The target was a DUF2577 domain-containing protein from Listeria, possibly a single domain of it. Its site combined a short, partly acidic helix with neighbouring strand and loop residues, and the binder was a 125-residue nanobody.

Target sequence: MKKQIQSIVKGVLNSEVLADFVPGEILNIAPLSVKINDNDKLILSGEQVQITEGFMERGPVEGDRVLCARLKGGQLFVVLDRLI

Starting nanobody: DVQLVESGGGLVQPGGSLRLSCAASGFTSSSYVMGWFRQAPGKEREFIGAITLKGGKTYYAVSEKGRFTISRDNSKNTLYLQMNSLRPEDTAVYYCAAPGSKLFSLDKPSGYDYWGQGTLVTVSS

Predicted structure:
Amino acid sequence: MKKQIQSIVKGVLNSEVLADFVPGEILNIAPLSVKINDNDKLILSGEQVQITEGFMERGPVEGDRVLCARLKGGQLFVVLDRLI
Amino acid sequence: DVQLVESGGGLVQPGGSLRLSCAASGFTSSSYVMGWFRQAPGKEREFIGAITLKGGKTYYAVSEKGRFTISRDNSKNTLYLQMNSLRPEDTAVYYCAAPGSKLFSLDKPSGYDYWGQGTLVTVSS
Repeated sequence: MKKQIQSIVKGVLNSEVLADFVPGEILNIAPLSVKINDNDKLILSGEQVQITEGFMERGPVEGDRVLCARLKGGQLFVVLDRLI
Repeated sequence: DVQLVESGGGLVQPGGSLRLSCAASGFTSSSYVMGWFRQAPGKEREFIGAITLKGGKTYYAVSEKGRFTISRDNSKNTLYLQMNSLRPEDTAVYYCAAPGSKLFSLDKPSGYDYWGQGTLVTVSS
């Protein structure tokens, strides 16, 4: 019973395009390049990654640890702000 | 509408200095940075650097070796590009630019919707 319910819930969640939040690291500003989840295979650039106007005004730098919103099933990431 | 007007271009000898100005007006809530670009004959527009409008943080292209400095006048919407130790290869039309609502890219011309008409800098003996 419990495993059948868990399987149904996973199936529903996998069929939905949910947003979530993931940590990242700014590798470069010009061009914008961000490594996601400390994973060298998940480096985003170009149209895959954007930054909020507010964070851009605060002067992001290489090496900044950041919080990112993962949208559109991972097709778009938005860098929200610096993590302490 | 954002309007940009560059000035200060001209003829300068190698090793000389020149300060370009960009008068800007019509900023909207999406006007958070300004950039400098240049275009030499037969080449694509090349990123020089950018500055954030509130915080004044500057970003420079890696190819710029500290000869160029971007600043702004806090009392006016005027952006400056100070160019020192000029070389003949710095000969180009210099543009200031501002982003719009399109694709963000700090170092690419495609990240900027508003452009001035440009000011010509010629470095020659």

Numbering ran sequentially along each chain, not by an antibody scheme. All structures and binding outcomes here were computed, and none was measured.

In the starting model, the target's helical M56 was surrounded by binder Y32 and V33 from CDR1, T52 and Y59 from CDR2, and F104 and L106 from CDR3. The CDR2 backbone hydrogen-bonded to target E57, while binder F47 and D107 rested against the target loop around A30.

T52N was likely neutral for binding relative to the starting design. In CDR2, threonine had lain against target M56 and E57. Asparagine stayed against E57 and hydrogen-bonded to the backbone of both residues, so new polar contacts may have offset the lost methionine packing. The mutation was not kept.

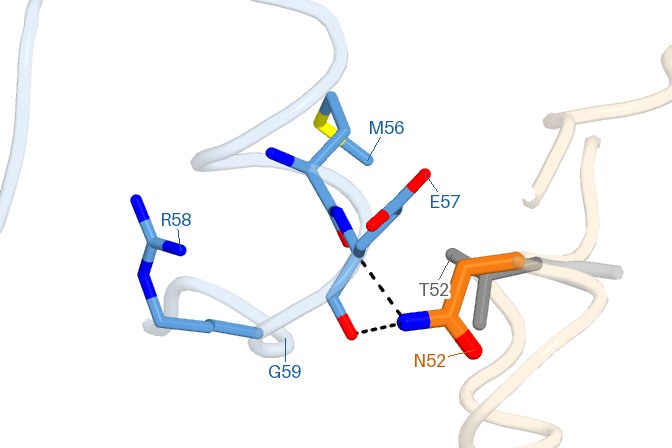
T52N near target M56, E57, R58 and G59, with the old side chain in gray, the new one in orange and target residues in blue. Here and below, any dashes link polar atoms that lie close in one sampled model; only those that persist from model to model count as bonds in the text.

Versus the starting design, S31R was predicted to bind about equally well. This CDR1 serine had only grazed target E53. Arginine could in principle pair with a glutamate, but it found no lasting partner, and the serine stayed.

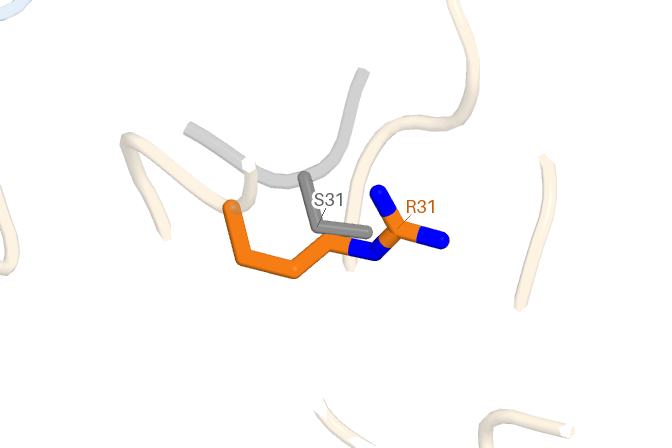
S31R, with no target residue near enough to be drawn.

L106M, compared with the same reference, was computed to be worse. The CDR3 leucine had packed against target M56, and with methionine the binder could not be placed reliably. Both side chains are hydrophobic, which suggested that shape mattered here, perhaps favoring a branched residue over a flexible, linear one.

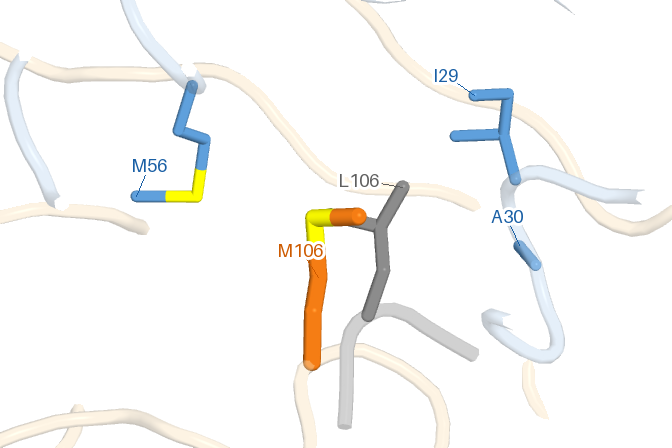
L106M beside target I29, A30 and M56.

The candidate bearing V33L and D107N was predicted to engage the target less tightly than the starting design. Binder V33 had touched target M56, and binder D107 had met target A30 and P31. No dependable complex emerged, so the cost could have come from the larger leucine, the lost negative charge or both.

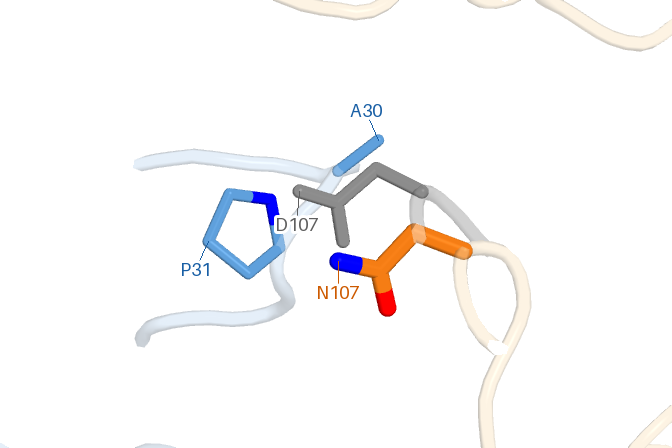
D107N beside target A30 and P31.

Had the binder taken on Y59Q and L106F, the expected result would have been weaker binding. Binder Y59 had covered target I29, M56 and P60 and hydrogen-bonded to the P60 backbone, while binder L106 also met M56. The pair removed one ring and added another near that methionine. The resulting pose was uncertain, and neither mutation could be blamed alone.

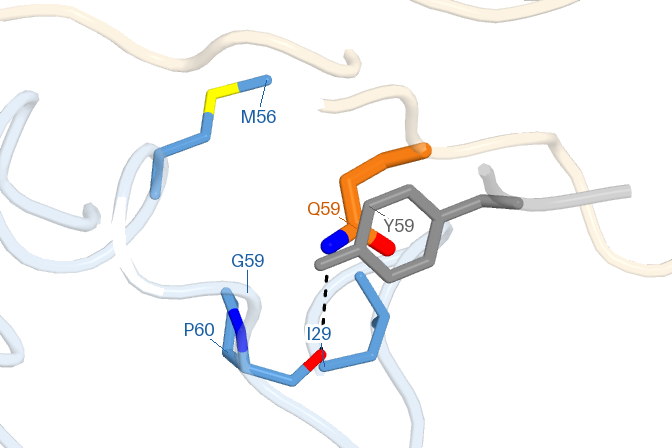
Y59Q among target I29, M56, G59 and P60.

After L106W and D107F, the binder showed a loss in predicted affinity. Two large aromatics replaced the CDR3 residues that had faced target M56, A30 and P31. Crowding was a plausible cause, although the model offered no trustworthy arrangement in which to check it. The starting design remained the best design so far.

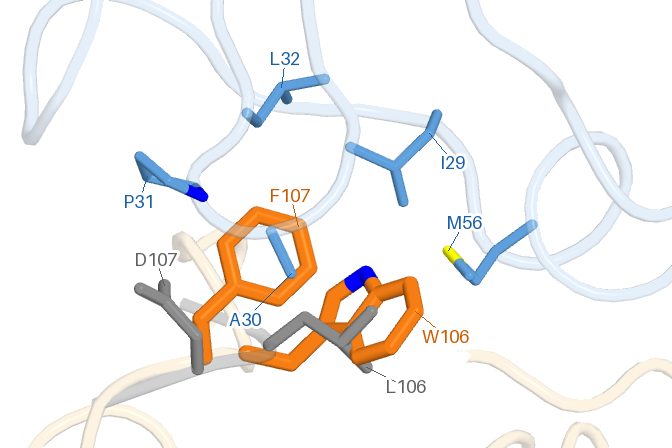
L106W and D107F laid onto the earlier pose, with target I29, A30, P31, L32 and M56.

Together, F104D and L106I were likely neutral for binding. Binder F104 had leaned on target I51 and M56, whereas aspartate made no persistent contact. Isoleucine at binder position 106 retained target M56 and also reached A30. That branched replacement may have compensated, but the contacts did not fully explain why losing the ring cost so little. Neither mutation was carried forward.

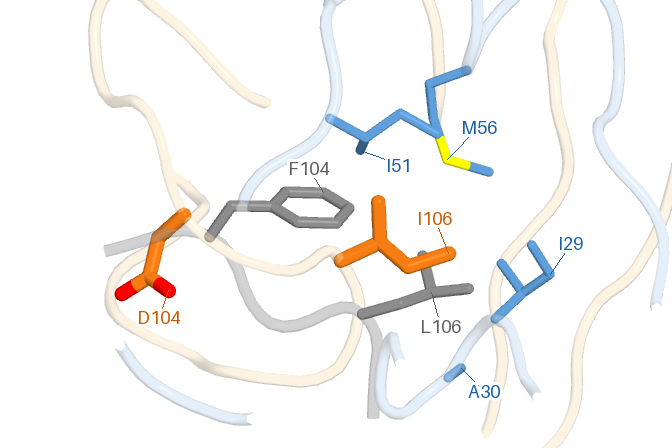
F104D and L106I with target I29, A30, I51 and M56.

Versus the best design so far, S29G with Y32T bound about as well in the prediction. In CDR1, glycine gave up a faint contact with target E53. Threonine lost the tyrosine's contact with target M56, stayed against E53 and E57, and hydrogen-bonded to the E53 backbone. Elsewhere, binder F104 reached target E53 and binder S105 bonded to the target V49 backbone, but binder Y59 no longer packed against target P60. These exchanges apparently balanced, and the pair was set aside.

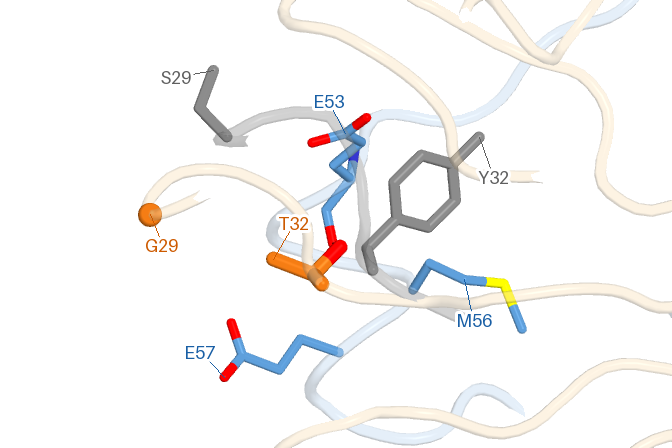
S29G and Y32T with target E53, M56 and E57.

For F104W against the best design so far, the computed verdict was worse. Phenylalanine had fitted against target I51 and M56, but the tryptophan candidate had no well-defined placement. Aromatic character was evidently not enough, and the larger indole may have been hard to accommodate between strand and helix.

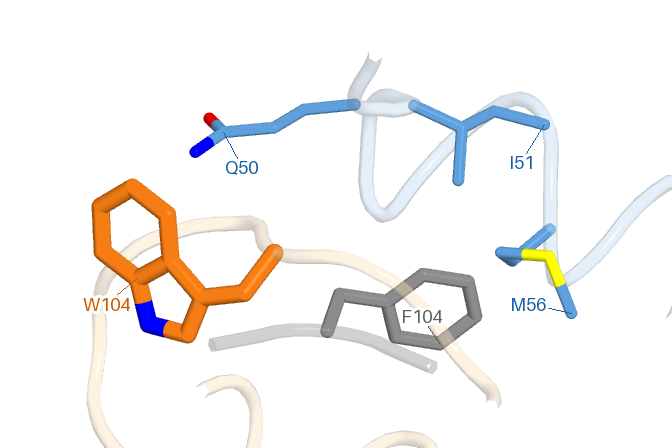
F104W near target Q50, I51 and M56.

The binder bearing F104L and D107T was modelled as engaging the target less tightly. This altered two CDR3 contacts at once, one with target I51 and M56 and the other with target A30 and P31. Without a reliable pose, the effect of losing the ring could not be separated from that of losing the aspartate.

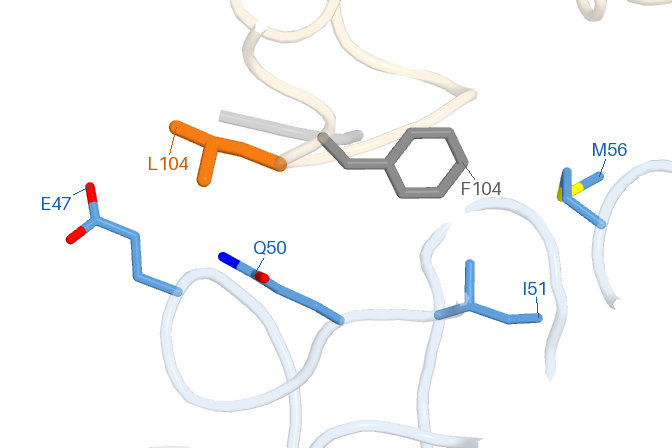
F104L laid onto the earlier pose, with target E47, Q50, I51 and M56.

Adopting L103T and F104Y would have meant a predicted loss of binding. Binder L103 had no stable target contact, while F104 lay on the hydrophobic side chains of target I51 and M56. A tyrosine hydroxyl might have suited that surface poorly, but the complex was uncertain and the threonine could also have contributed.

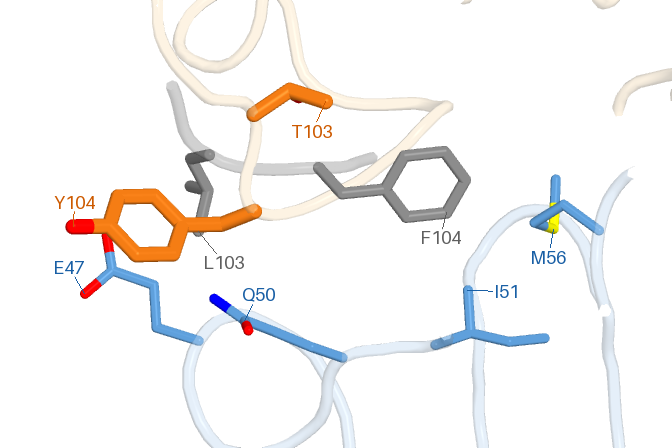
L103T and F104Y with target E47, Q50, I51 and M56.

After D107F alone, predicted affinity fell below that of the best design so far. The aspartate's contact with target A30 and P31 gave way to an unresolved binding mode. Although those target side chains are nonpolar, a large hydrophobe did not help, perhaps because a short polar residue better suited the loop's backbone. No mutation had yet been retained.

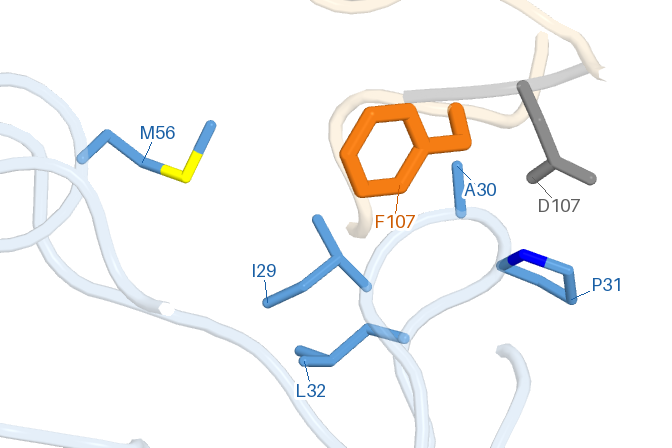
D107F with target I29, A30, P31, L32 and M56.

K57F with L103V was likely to be strongly beneficial relative to the starting design. In CDR2, lysine had touched only target G59, whereas phenylalanine spread across target E57, R58 and G59 at the helix end. In CDR3, valine reached target strand residues Q50 and V78, where leucine had held no contact. Backbone hydrogen bonds also appeared from binder V33 and K102 to target E53, and from binder L53 to target E57. A flat ring and a compact hydrophobe may have let the loops seat more closely, though their contributions were not separated. Both were carried forward.

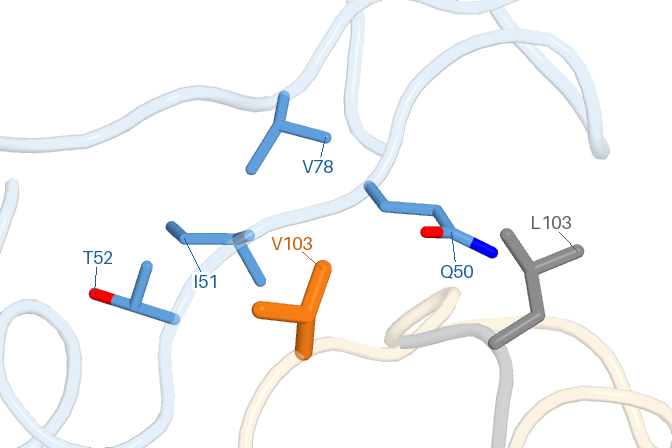
L103V with the two designs superimposed, near target Q50, I51, T52 and V78.

Versus this new best design so far, S101N with D107Y was predicted to bind far worse. Binder S101 had merely brushed target E53, but D107 now sat against target P31 and hydrogen-bonded to the L32 backbone. The candidate had no credible pose and was dropped. The result echoed the earlier aromatics at position 107, although S101N could not be cleared.

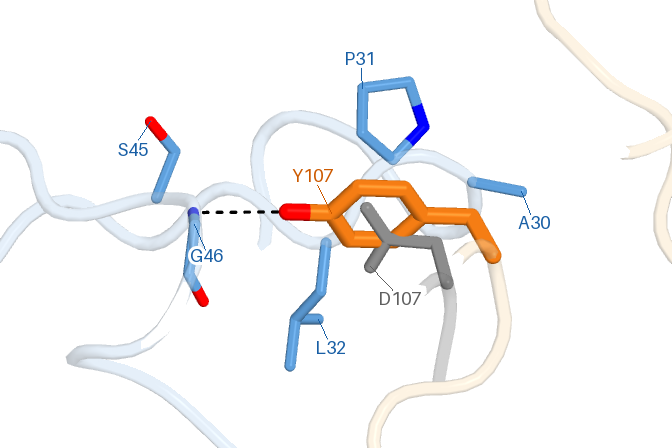
D107Y near target A30, P31, L32, S45 and G46.

F104T, set against the same reference, was computed to be far worse. Phenylalanine had contacted target I51, E53 and M56, with a main-chain hydrogen bond to I51, and threonine held none of these. Some contacts formed elsewhere, but binder V33 lost target E53 and M56, and binder T52 lost a bond to target E57. Given the earlier tolerance of F104D alongside L106I, the ring seemed more important in this interface. It was retained.

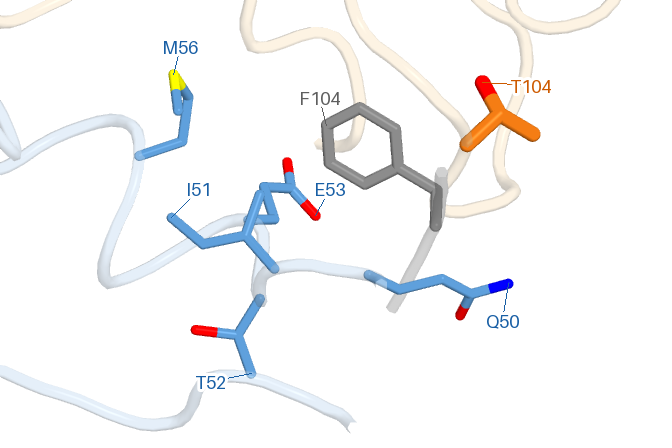
F104T with target Q50, I51, T52, E53 and M56.

The binder bearing Y32K and G55S was predicted to engage the target more tightly than the best design so far. Binder Y32 had by then only skimmed target E53 and E57. Lysine brought positive charge near these glutamates, and its backbone hydrogen-bonded to E57. Serine kept the glycine's backbone bond to target E57, packed against that residue, and added hydrogen bonds to its backbone and side chain. Binder L53 lost its bond to target E57, and binder Y59 switched its hydrogen bond from the target backbone at M56 to that at P60. A better polar match to the acidic helix plausibly explained the gain, and both mutations were kept.

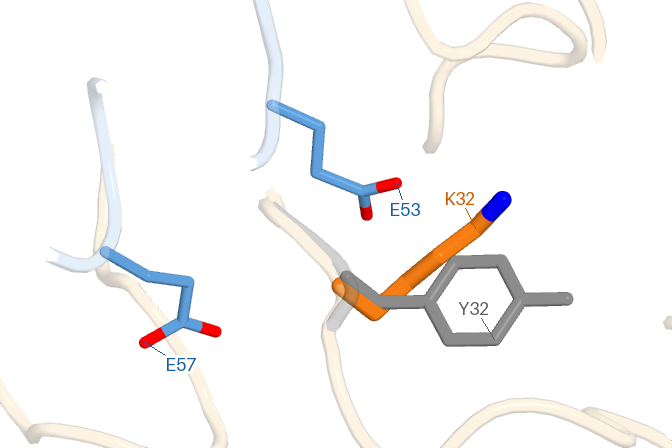
Y32K beside target E53 and E57.

Had the binder taken on S31T and K102H, a large loss of binding would have been expected. Threonine lost the serine's glancing contacts with target E53 and E57, while histidine preserved the main-chain bond to E53. Binder K32 and L53 gained contacts with target E57, but binder V33 lost its bond to E53, and binder S55 and F104 lost packing against target E57 and I51, respectively. This suggested a wider shift of the loops, attributable to neither mutation alone. Both were discarded.

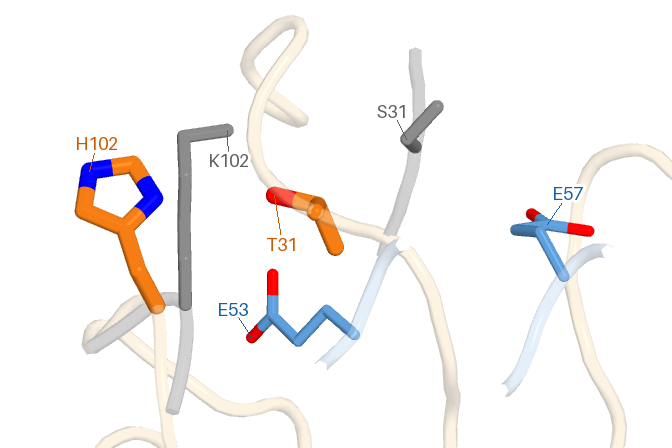
S31T and K102H with target E53 and E57.

After S105F, the binder showed a gain in predicted affinity over the best design so far. The small CDR3 serine had only lightly touched target G46, E47, V49 and Q50. Phenylalanine settled against target E47, V49, Q50 and L76, apparently covering a partly hydrophobic patch that serine could not fill. This single mutation was carried forward.

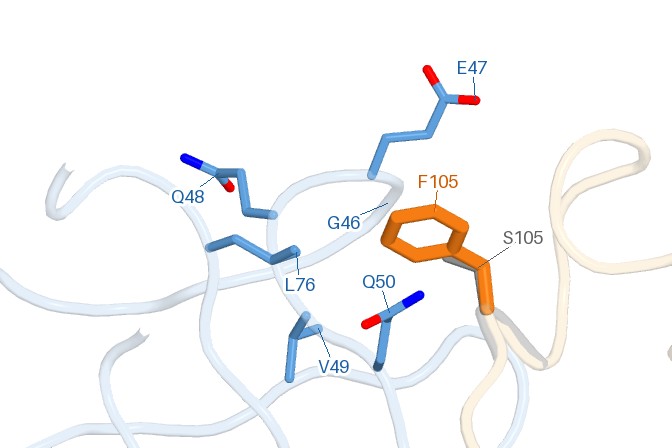
S105F among target G46, E47, Q48, V49, Q50 and L76.

Versus that design, Y59H with K102R was predicted to bind about equally well. Histidine kept target I29 and M56 but lost the tyrosine's packing and hydrogen bond at P60. Arginine retained the main-chain bond to target E53 and added a salt bridge, while binder K32 lost its own bridge to E53, suggesting a simple exchange of partners. Binder V62 also gained a backbone bond with target A30. The pair was not adopted.

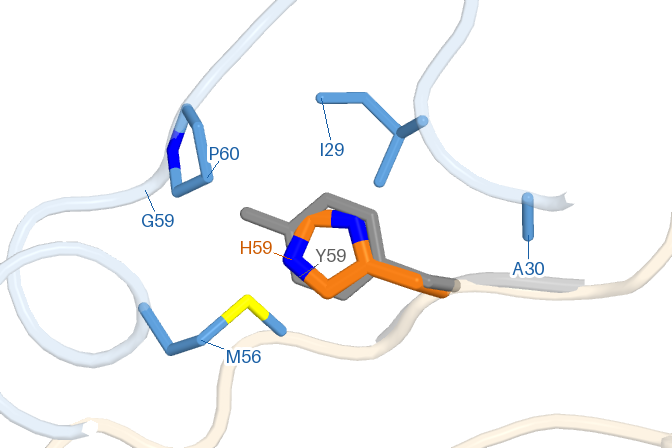
Y59H with target I29, A30, M56, G59 and P60.

The best design overall carried Y32K, G55S, K57F, L103V and S105F. It was predicted to bind far better than the start, with a confidently modelled interface.

Final nanobody: DVQLVESGGGLVQPGGSLRLSCAASGFTSSSKVMGWFRQAPGKEREFIGAITLKSGFTYYAVSEKGRFTISRDNSKNTLYLQMNSLRPEDTAVYYCAAPGSKVFFLDKPSGYDYWGQGTLVTVSS

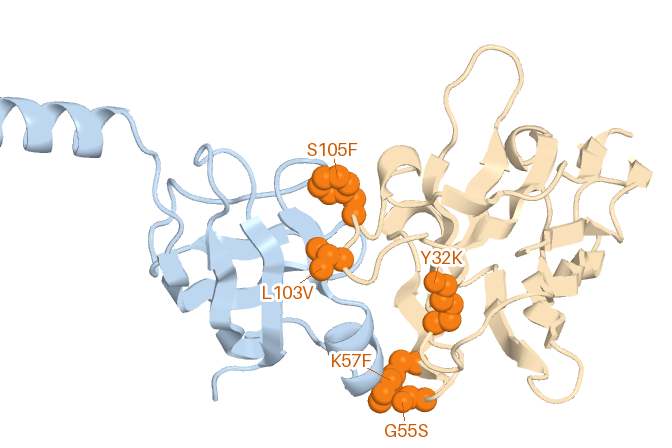
The whole final complex, with the target in pale blue, the binder in pale orange and side chains that differ from the start as orange spheres.

The predictions favored a binder that enclosed target M56 with largely nonpolar surfaces, supplied by V33, T52, Y59, F104 and L106, and met the neighbouring glutamates with polar groups. Target E53 took a salt bridge from binder K32 and backbone bonds from binder V33 and K102. Target E57 was held by the binder's K54 backbone and the small, hydroxyl-bearing S55. Around this core, the models favored an aromatic at binder position 57 over the helix end, a compact hydrophobe at 103 against target Q50 and V78, and a phenyl ring at 105 reaching target V49 and L76. Only the gain at 105 was isolated, since the others came in pairs.

The predictions also favored keeping phenylalanine at binder position 104, a branched aliphatic residue at 106 and aspartate at 107. They argued against tryptophan or threonine at 104, methionine at 106, aromatic bulk at 107 and the combination of S31T with K102H. Aromatics at 106 also fared poorly, though only tested in pairs. In CDR3, added bulk helped predicted binding at the loosely filled edge of the site, whereas positions already fitted around target M56 and P31 gained nothing from it.